Student: Which surface of the target, the bacterial ribonuclease VapC, does this 64-residue minibinder cover?

The target sequence is MRVLIDTNIWLDIVLGREEFYDPAFAVLCECIDGDEEMCVAATTLKDVFYIVERLQGAEAAYGAVERMLELARVVAVDDLVCRRALDLERPDYEDGIIAAAAEADAVDLIVTRDEDAFAEAAARRLTPVQLMVECGWEVAAI

The starting binder is MAELYKKFPKKFKKIKSLEEFRQFKFDALAAIVKEKDESSNKSEARRYYKKLIKSFKEFKKAKQ

Co-folded model of the target and the binder:
């Protein structure tokens, strides 16, 4: 199964966002345990770098991106994806790009905290908590 | 899969903060996935993954 992990989930892990960290980290463990293919949009890498650089400095930002690239395969964001994104999620073009990139790569699942995001995407959408419930995974165990 | 996993109990005693534990977990998972992608021995990578997850659970339990 191809699982795209959206920008905020990566940030929950990298920044250790208190309320959201444990479910987000459990997504990584579930994907590895189930031999799922983790995916990341090219634009997500840029966004994570920008935010982490501002909060923790450049070395931390490069480190985060390096870990993400070791964990996940980059799904392309090309001309077709950028144009398709205009038709998908409004007013949030960034989410439209992620949805279009997921569509183009035949991603099966988008993991996001926003239950309403990616409504027009072909892939299923689950929050980290919803995914853990479906898999019978106990979030607090890790 | 290297030295990191062979020394799990001793390595965890050097971790003094939640931030250090979280960074170690992130680095360790990335290392396992990278080794699986670069190696044809998926059985070994999965064995190290299971040991790693067990160690995370034990460390979290001991720090509670």
């Amino acid at each position: 199964m191809r699982v795209l992990i959206d920008t905020n989930i990566w940030l929950d892990i990298v920044l250790g966002r208190e309320e959201f960290y444990d479910p987000a980290f459990a997504v990584l463990c579930e994907c590895i345990d189930g031999d799922e293919e983790m995916c990341v949009a090219a634009t997500t890498l840029k966004d994570v770098f920008y935010i982490v650089e501002r909060l923790q400095g450049a070395e931390a930002a490069y480190g985060a991106v390096e870990r993400m690239l070791e964990l996940a395969r980059v799904v392309a964001v090309d001309d077709l994806v950028c144009r398709r994104a205009l038709d998908l999620e409004r007013p949030d073009y960034e989410d439209g790009i992620i949805a279009a990139a997921a569509e183009a790569d035949a991603v099966d699942l988008i993991v996001t905290r926003d239950e309403d995001a990616f409504a027009e995407a072909a892939a299923r959408r689950l929050t980290p908590v919803q995914l853990m419930v479906e898999c019978g995974w106990e979030v607090a165990a890790i | 899969m290297a030295e990191l996993y062979k020394k799990f109990p001793k390595k965890f005693k050097k971790i003094k903060s939640l931030e250090e534990f979280r960074q170690f977990k992130f680095d360790a998972l990335a290392a396992i996935v990278k080794e699986k992608d670069e190696s044809s021995n998926k059985s070994e990578a999965r064995r190290y993954y299971k040991k790693l997850i067990k160690s995370f659970k034990e460390f979290k339990k001991a720090k509670q």

Tutor: A hydrophobic patch including the target's Ile13, Val14, Phe25, Leu28, Ile32 and Leu71, bordered by charged residues and the C-terminal tail. The binder meets it with its second and third helices. Every structure and binding effect here is computed, not measured. Each variant is compared with the parent sequence, the best design up to that point.

Student: What does Asp27→Pro + Tyr49→Val + Lys50→Arg do to the binder?

Tutor: It is predicted to impair binding severely, leaving no reliable placement on the target. In helix 3, Tyr49 hydrogen-bonds to the backbone of target Cys29 and lies against Ile32 and Asp33. Valine is shorter and has no hydroxyl, which may matter, but all three changes arrive together.

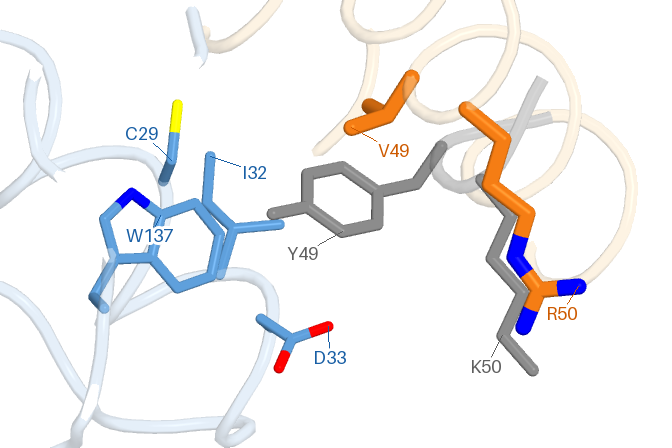
Tyr49→Val and Lys50→Arg are overlaid on the parent's pose near target Cys29, Ile32 and Asp33, with old side chains gray, new ones orange and target residues blue. Here and below, any dashes link polar atoms that lie close in one sampled model; some don't hold up in repeat predictions, and the text doesn't count them.

Student: And Asp27→Ser + Ala30→Arg + Arg46→Gln?

Tutor: The modelled interaction gets much weaker, and the binder's position becomes uncertain. Ala30 in helix 2 nestles against target Arg67, Glu70 and Leu71, where arginine may be too bulky. Glutamine also lacks the charge for Arg46's salt bridge to target Asp33.

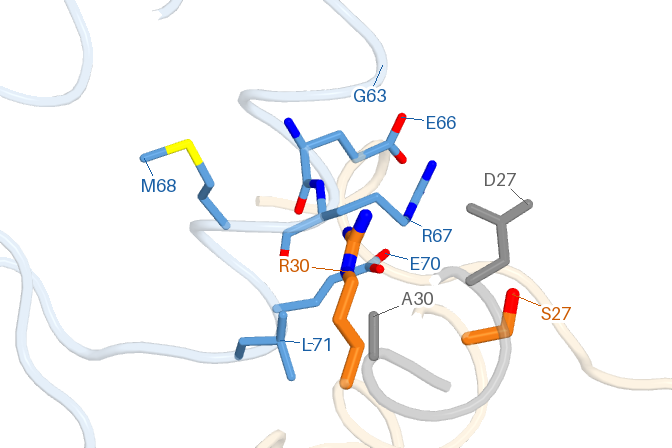
Ala30→Arg and Asp27→Ser are overlaid on the parent's pose beside target Arg67, Glu70 and Leu71.

Student: What about Asp27→Pro + Asp37→Lys + Lys50→Arg?

Tutor: Predicted binding is essentially unchanged, so the parent sequence stays. Pro27 rests against target Arg67, and Lys37 gains a salt bridge and a hydrogen bond with target Glu70, but binder Arg22 loses its hold on target Gly16. Since Pro27 and Arg50 are tolerated here, Val49 becomes the main suspect in the first variant.

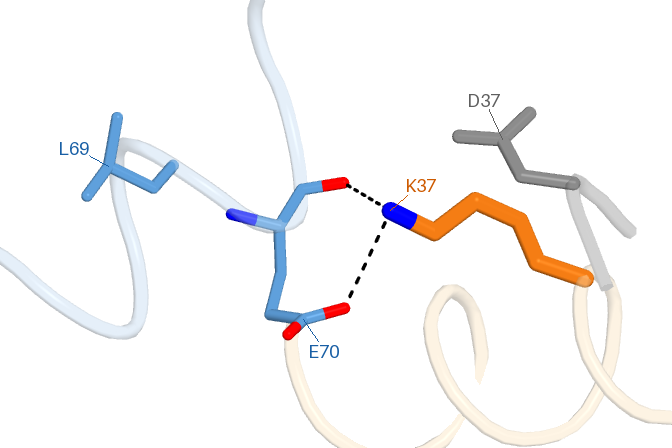
Asp37→Lys is shown with target Leu69 and Glu70.

Student: How does Lys25→Arg + Leu29→Tyr + Lys34→Arg fare?

Tutor: It is predicted to diminish binding sharply, with no dependable complex to inspect. Leu29 sits among the target's Phe25, Leu28 and Ile32, so a larger ring with a polar tip may fit poorly. The lysines, touching target Tyr21, Phe25 and Glu70, keep their charge as arginines but could still contribute.

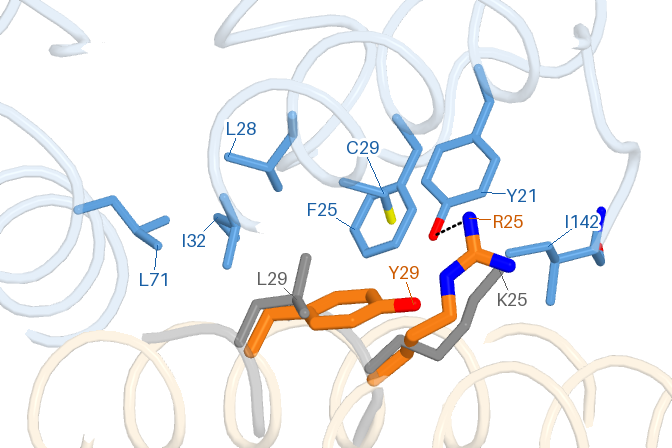
Leu29→Tyr and Lys25→Arg appear near target Tyr21, Phe25, Leu28 and Ile32.

Student: Suppose we take Ala30→Asp + Arg46→His + Lys57→Tyr.

Tutor: The modelled interaction gets far weaker, and no clear binding mode emerges. Aspartate at 30 would put negative charge beside target Glu70 and Leu71, while histidine probably cannot replace Arg46's salt bridge. Lys57 only grazes target Ala141, so it has little contact to lose.

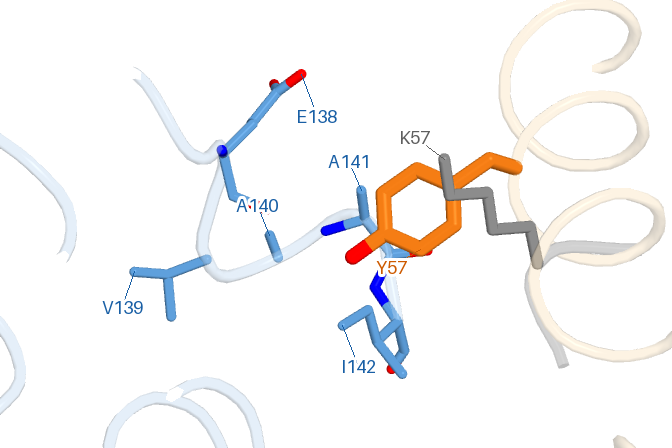
Lys57→Tyr is overlaid on the parent's pose beside target Val139, Ala140, Ala141 and Ile142.

Student: What happens with Phe26→Met + Leu29→Val + Arg46→Thr?

Tutor: These changes are predicted to impair binding. Binder Phe26 spans the target's Ile13, Val14, Leu28, Arg67 and Leu71; methionine misses Val14 and Leu28. Val29 also falls short of Leu28, and Thr46 loses target Asp33. The slimmer side chains seem to leave the hydrophobic patch underfilled.

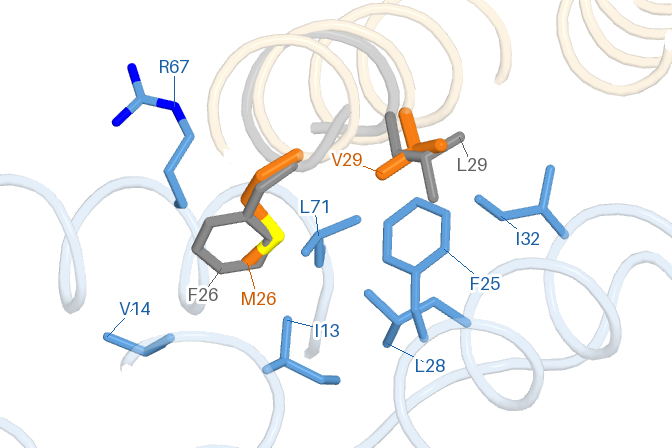
Phe26→Met and Leu29→Val face target Ile13, Val14, Phe25, Leu28 and Ile32.

Student: And Arg22→Lys + Phe56→Tyr + Lys57→Val?

Tutor: Predicted binding gets much weaker, and the docking is unreliable. Arg22 hydrogen-bonds to the backbone of target Gly16 and leans on Tyr21; lysine keeps the charge but lacks the flat guanidinium group. Tyr56 would bring a hydroxyl toward the target's nonpolar Phe25 and Ile142. Either could matter.

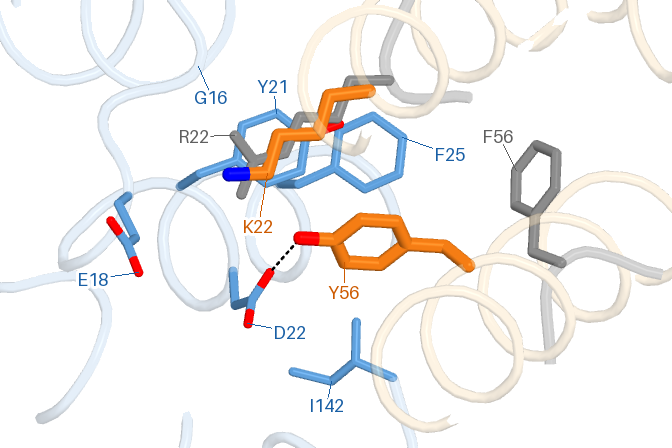
Arg22→Lys and Phe56→Tyr are shown with target Gly16, Tyr21, Phe25 and Ile142.

Student: What comes of Arg22→Gln + Lys34→Arg + Lys60→Leu?

Tutor: The modelled interaction gets weaker. Gln22 still touches target Gly16 and Tyr21 but drops the hydrogen bond to Gly16. Leu60 gives up lysine's salt bridge to target Asp22 and its hydrogen bond to the Ile142 backbone. Arg34 gains a salt bridge with target Glu70, apparently too little to compensate.

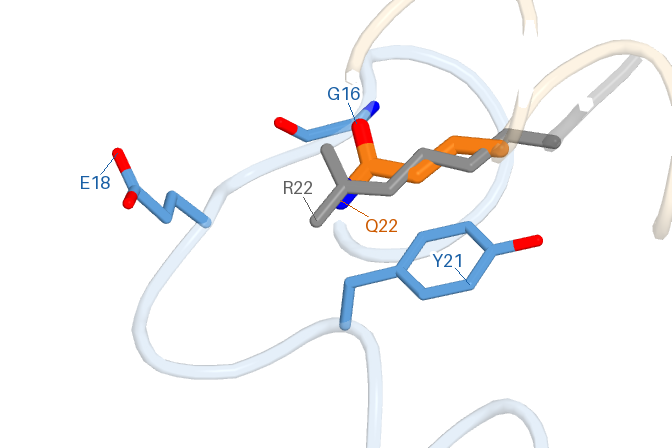
Arg22→Gln is shown beside target Gly16, Glu18 and Tyr21.

Student: How about Leu29→Ile + Phe56→Met + Lys60→Phe?

Tutor: That combination is predicted to diminish binding. Ile29 trades target Leu28 for Cys29, Met56 no longer holds target Phe25 or Ile142, and Phe60 merely brushes Ile142. Both hydrophobic replacements for Lys60 lose its polar bonds, suggesting that an amine suits this acidic edge better.

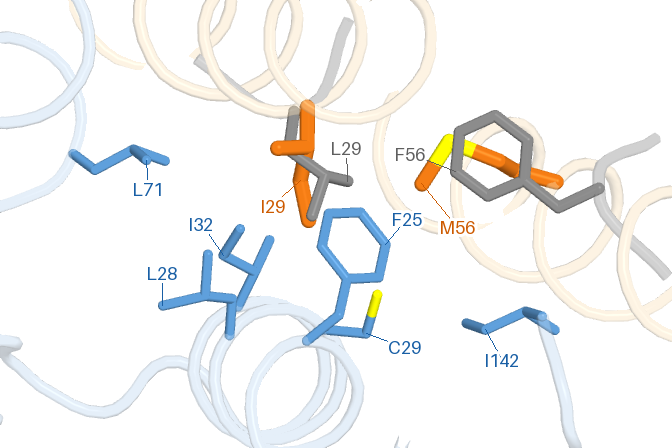
Leu29→Ile and Phe56→Met appear with target Phe25, Leu28, Cys29 and Ile142.

Student: What does Lys25→Ile + Val33→Leu + Tyr49→Ser give?

Tutor: A far weaker modelled interaction, without a trustworthy arrangement of the chains. Val33 fits against target Ile32 and Leu71, where leucine might crowd. Serine is probably too short for Tyr49's contacts, and isoleucine puts a branched side chain beside target Tyr21 and Phe25. Their effects cannot be separated.

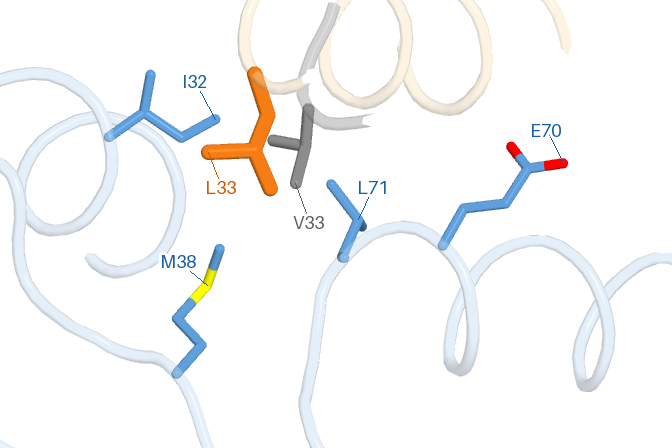
Val33→Leu is shown among target Ile32, Met38, Glu70 and Leu71.

Student: And Phe26→Met + Leu29→Phe + Ala30→Gly?

Tutor: This variant is predicted to impair binding greatly, and its placement is unresolved. It reshapes the center of the interface: position 26 loses its ring, 29 gains one, and 30 loses the methyl group facing target Arg67 and Leu71. Glycine may also loosen helix 2.

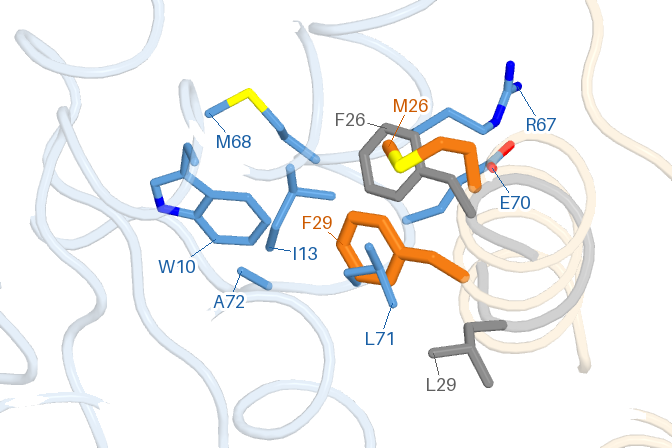
Leu29→Phe and Phe26→Met are overlaid on the parent's pose near target Ile13, Arg67 and Leu71.

Student: What about Lys25→Ser + Leu52→Met + Ser55→Ala?

Tutor: It is predicted to improve binding and becomes the parent sequence. Where Lys25 simply lay against the target's Tyr21 and Phe25, Ser25 hydrogen-bonds to Tyr21 and still touches Phe25. Binder Phe21 now reaches that phenylalanine too, and binder Arg22 exchanges target Gly16 for a salt bridge with Glu18. Met52 only skims the target and Ala55 has no lasting contact. The small serine may allow a closer fit, though the other two could help by stabilizing helix 3.

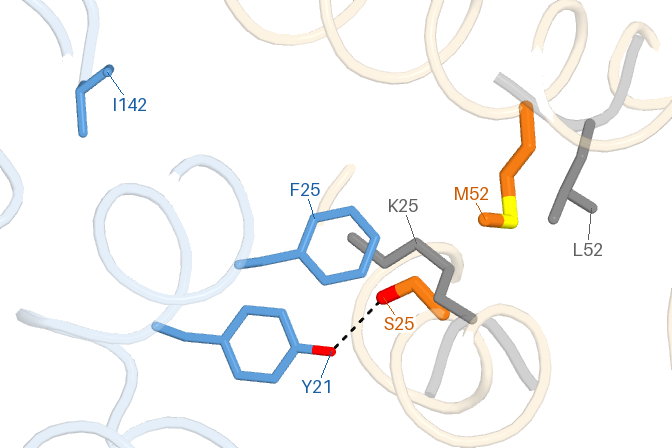
Lys25→Ser and Leu52→Met are shown with target Tyr21, Phe25 and Ile142.

Student: From that parent, what does Phe21→Tyr + Lys50→Arg + Lys61→Arg do?

Tutor: The modelled interaction gets much weaker, with no credible docked structure. Only Phe21 has a steady contact in the parent, against target Phe25, and tyrosine keeps its ring. The contacts do not explain so large a loss.

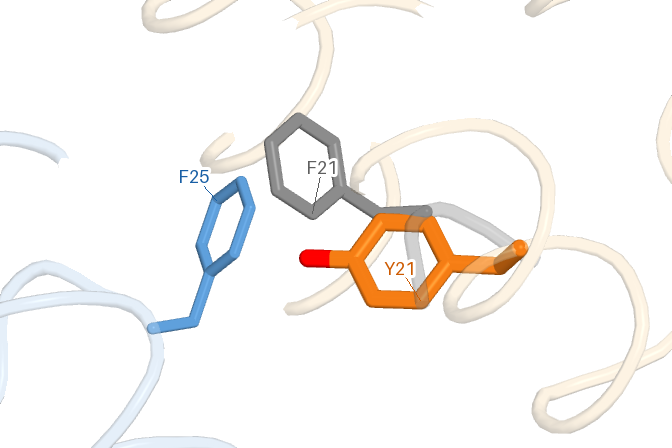
Phe21→Tyr is shown next to target Phe25.

Student: And Glu3→Ala + Lys11→Glu + Ile15→Leu?

Tutor: They are predicted to diminish binding steeply, leaving the binder's location in doubt. These positions, in helix 1 and the following loop, make no sustained target contact. An effect on the binder's own fold is possible, but the interface offers no explanation.

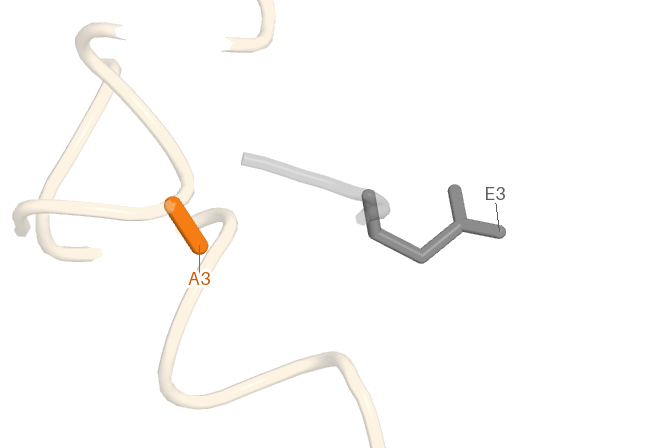
Glu3→Ala is overlaid on the parent's pose, with no target residue near enough to draw.

Student: How does Phe21→Tyr + Asp27→Pro + Arg46→Met fare?

Tutor: It is predicted to boost binding, and all three changes enter the parent sequence. The binder's new Tyr21 lies against the target's own Tyr21 instead of Phe25. Pro27 keeps contact with target Arg67, though without the salt bridge Asp27 has in the preceding parent. Arg46 has lost its steady contact in that parent, whereas Met46 reaches target Ile32, plausibly extending the hydrophobic interface. Binder Arg22 also regains its hydrogen bond to target Gly16. Tyr21 and Pro27 both occur in variants with much weaker predicted binding too, so context matters and no single change earns the credit.

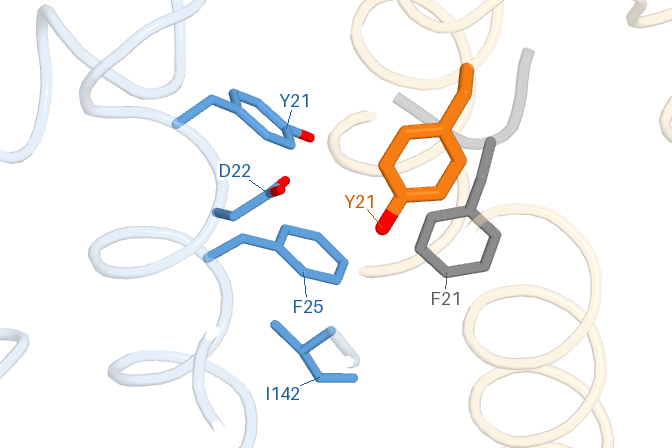
Phe21→Tyr appears with target Tyr21, Asp22, Phe25 and Ile142.

Student: What follows from Gln23→Lys + Pro27→Glu + Asp37→Asn?

Tutor: The modelled interaction gets far weaker, although the binder still docks. Glu27 touches target Arg67 as proline does, without forming a salt bridge. Lys23 stays clear of the target, and Asn37, like aspartate, only grazes target Glu70. Binder Arg22 loses its hydrogen bond to target Gly16, but other contacts appear, so the size of the drop is unexplained.

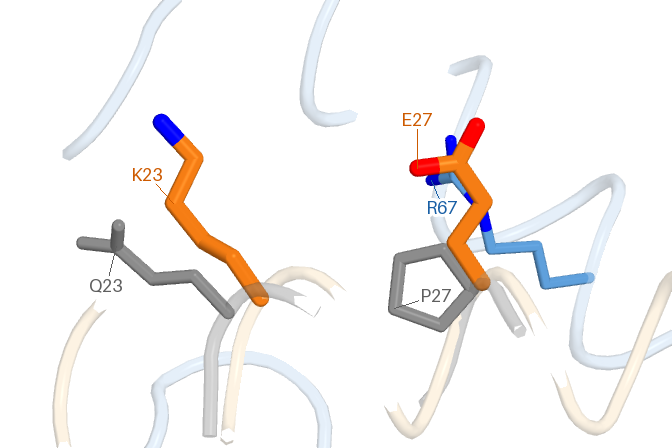
Pro27→Glu and Gln23→Lys are shown with target Arg67.

Student: And Arg22→Ile + Ser25→Asp + Tyr49→Arg?

Tutor: That set is predicted to impair binding heavily, and no convincing complex results. Isoleucine cannot make Arg22's side-chain hydrogen bond, Asp25 brings charge against the target's Tyr21 and Phe25 rings, and Arg49 removes the ring covering target Ile32 and Asp33. Any of these could contribute.

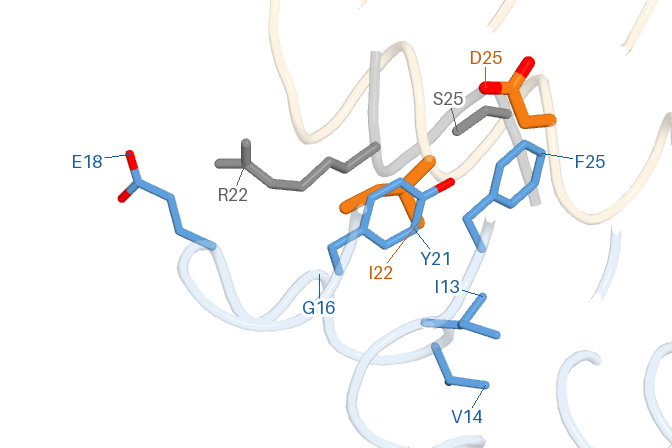
Arg22→Ile and Ser25→Asp are shown near target Gly16, Glu18, Tyr21 and Phe25.

Student: What about Arg22→Gln + Met46→Arg + Phe56→Leu?

Tutor: Predicted binding gets much weaker, with the binding mode left undefined. Glutamine shortens the side chain reaching target Gly16 and Glu18, arginine replaces a nonpolar partner of target Ile32, and leucine removes the ring against target Phe25. The losses may add up.

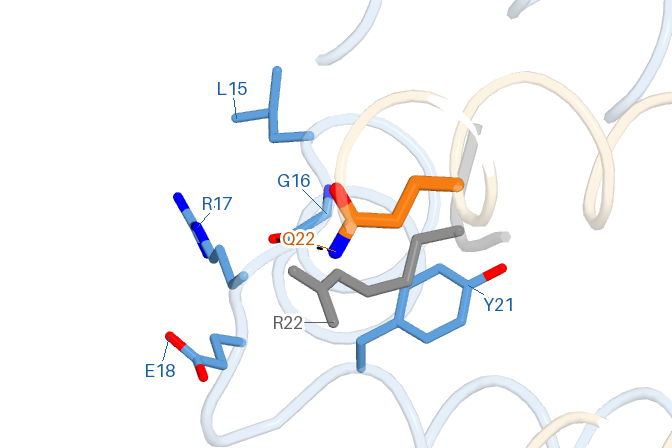
Arg22→Gln appears beside target Gly16, Arg17, Glu18 and Tyr21.

Student: Which design comes out best overall?

Tutor: The one carrying Phe21→Tyr + Lys25→Ser + Asp27→Pro + Arg46→Met + Leu52→Met + Ser55→Ala. Its modelled interaction is much stronger than the starting binder's, and its interface is predicted with confidence.

Its sequence is MAELYKKFPKKFKKIKSLEEYRQFSFPALAAIVKEKDESSNKSEAMRYYKKMIKAFKEFKKAKQ

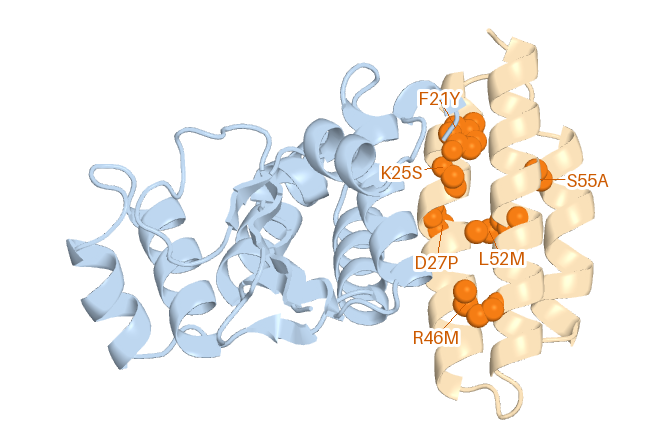
The whole final complex has the target in pale blue, the binder in pale orange and the side chains that differ from the start as orange spheres.

Student: So what does this target want from a binder?

Tutor: The predictions favor a closely fitted hydrophobic center on helix 2: aromatic Phe26 over the target's Ile13, Val14, Leu28 and Leu71, Leu29 against its Phe25 and Ile32, and compact Ala30 and Val33 alongside. Helix 3 extends this with Met46 on target Ile32 and Phe56 on target Phe25.

Around the rim, they favor hydrogen-bonding side chains: Arg22 for the target's Gly16 backbone, small Ser25 for its Tyr21, Tyr49 for its Cys29 and Asp33, and Lys60 for its Asp22 and Ile142. Binder Tyr21 and Pro27 suit the final combination.

Because changes always come in groups, these preferences are inferences. The predictions argue against resizing the central side chains, putting charge at binder position 30, or replacing Arg22, Tyr49, Phe56 or Lys60. They also caution against assuming that an extra salt bridge helps, or that changes far from the interface are harmless.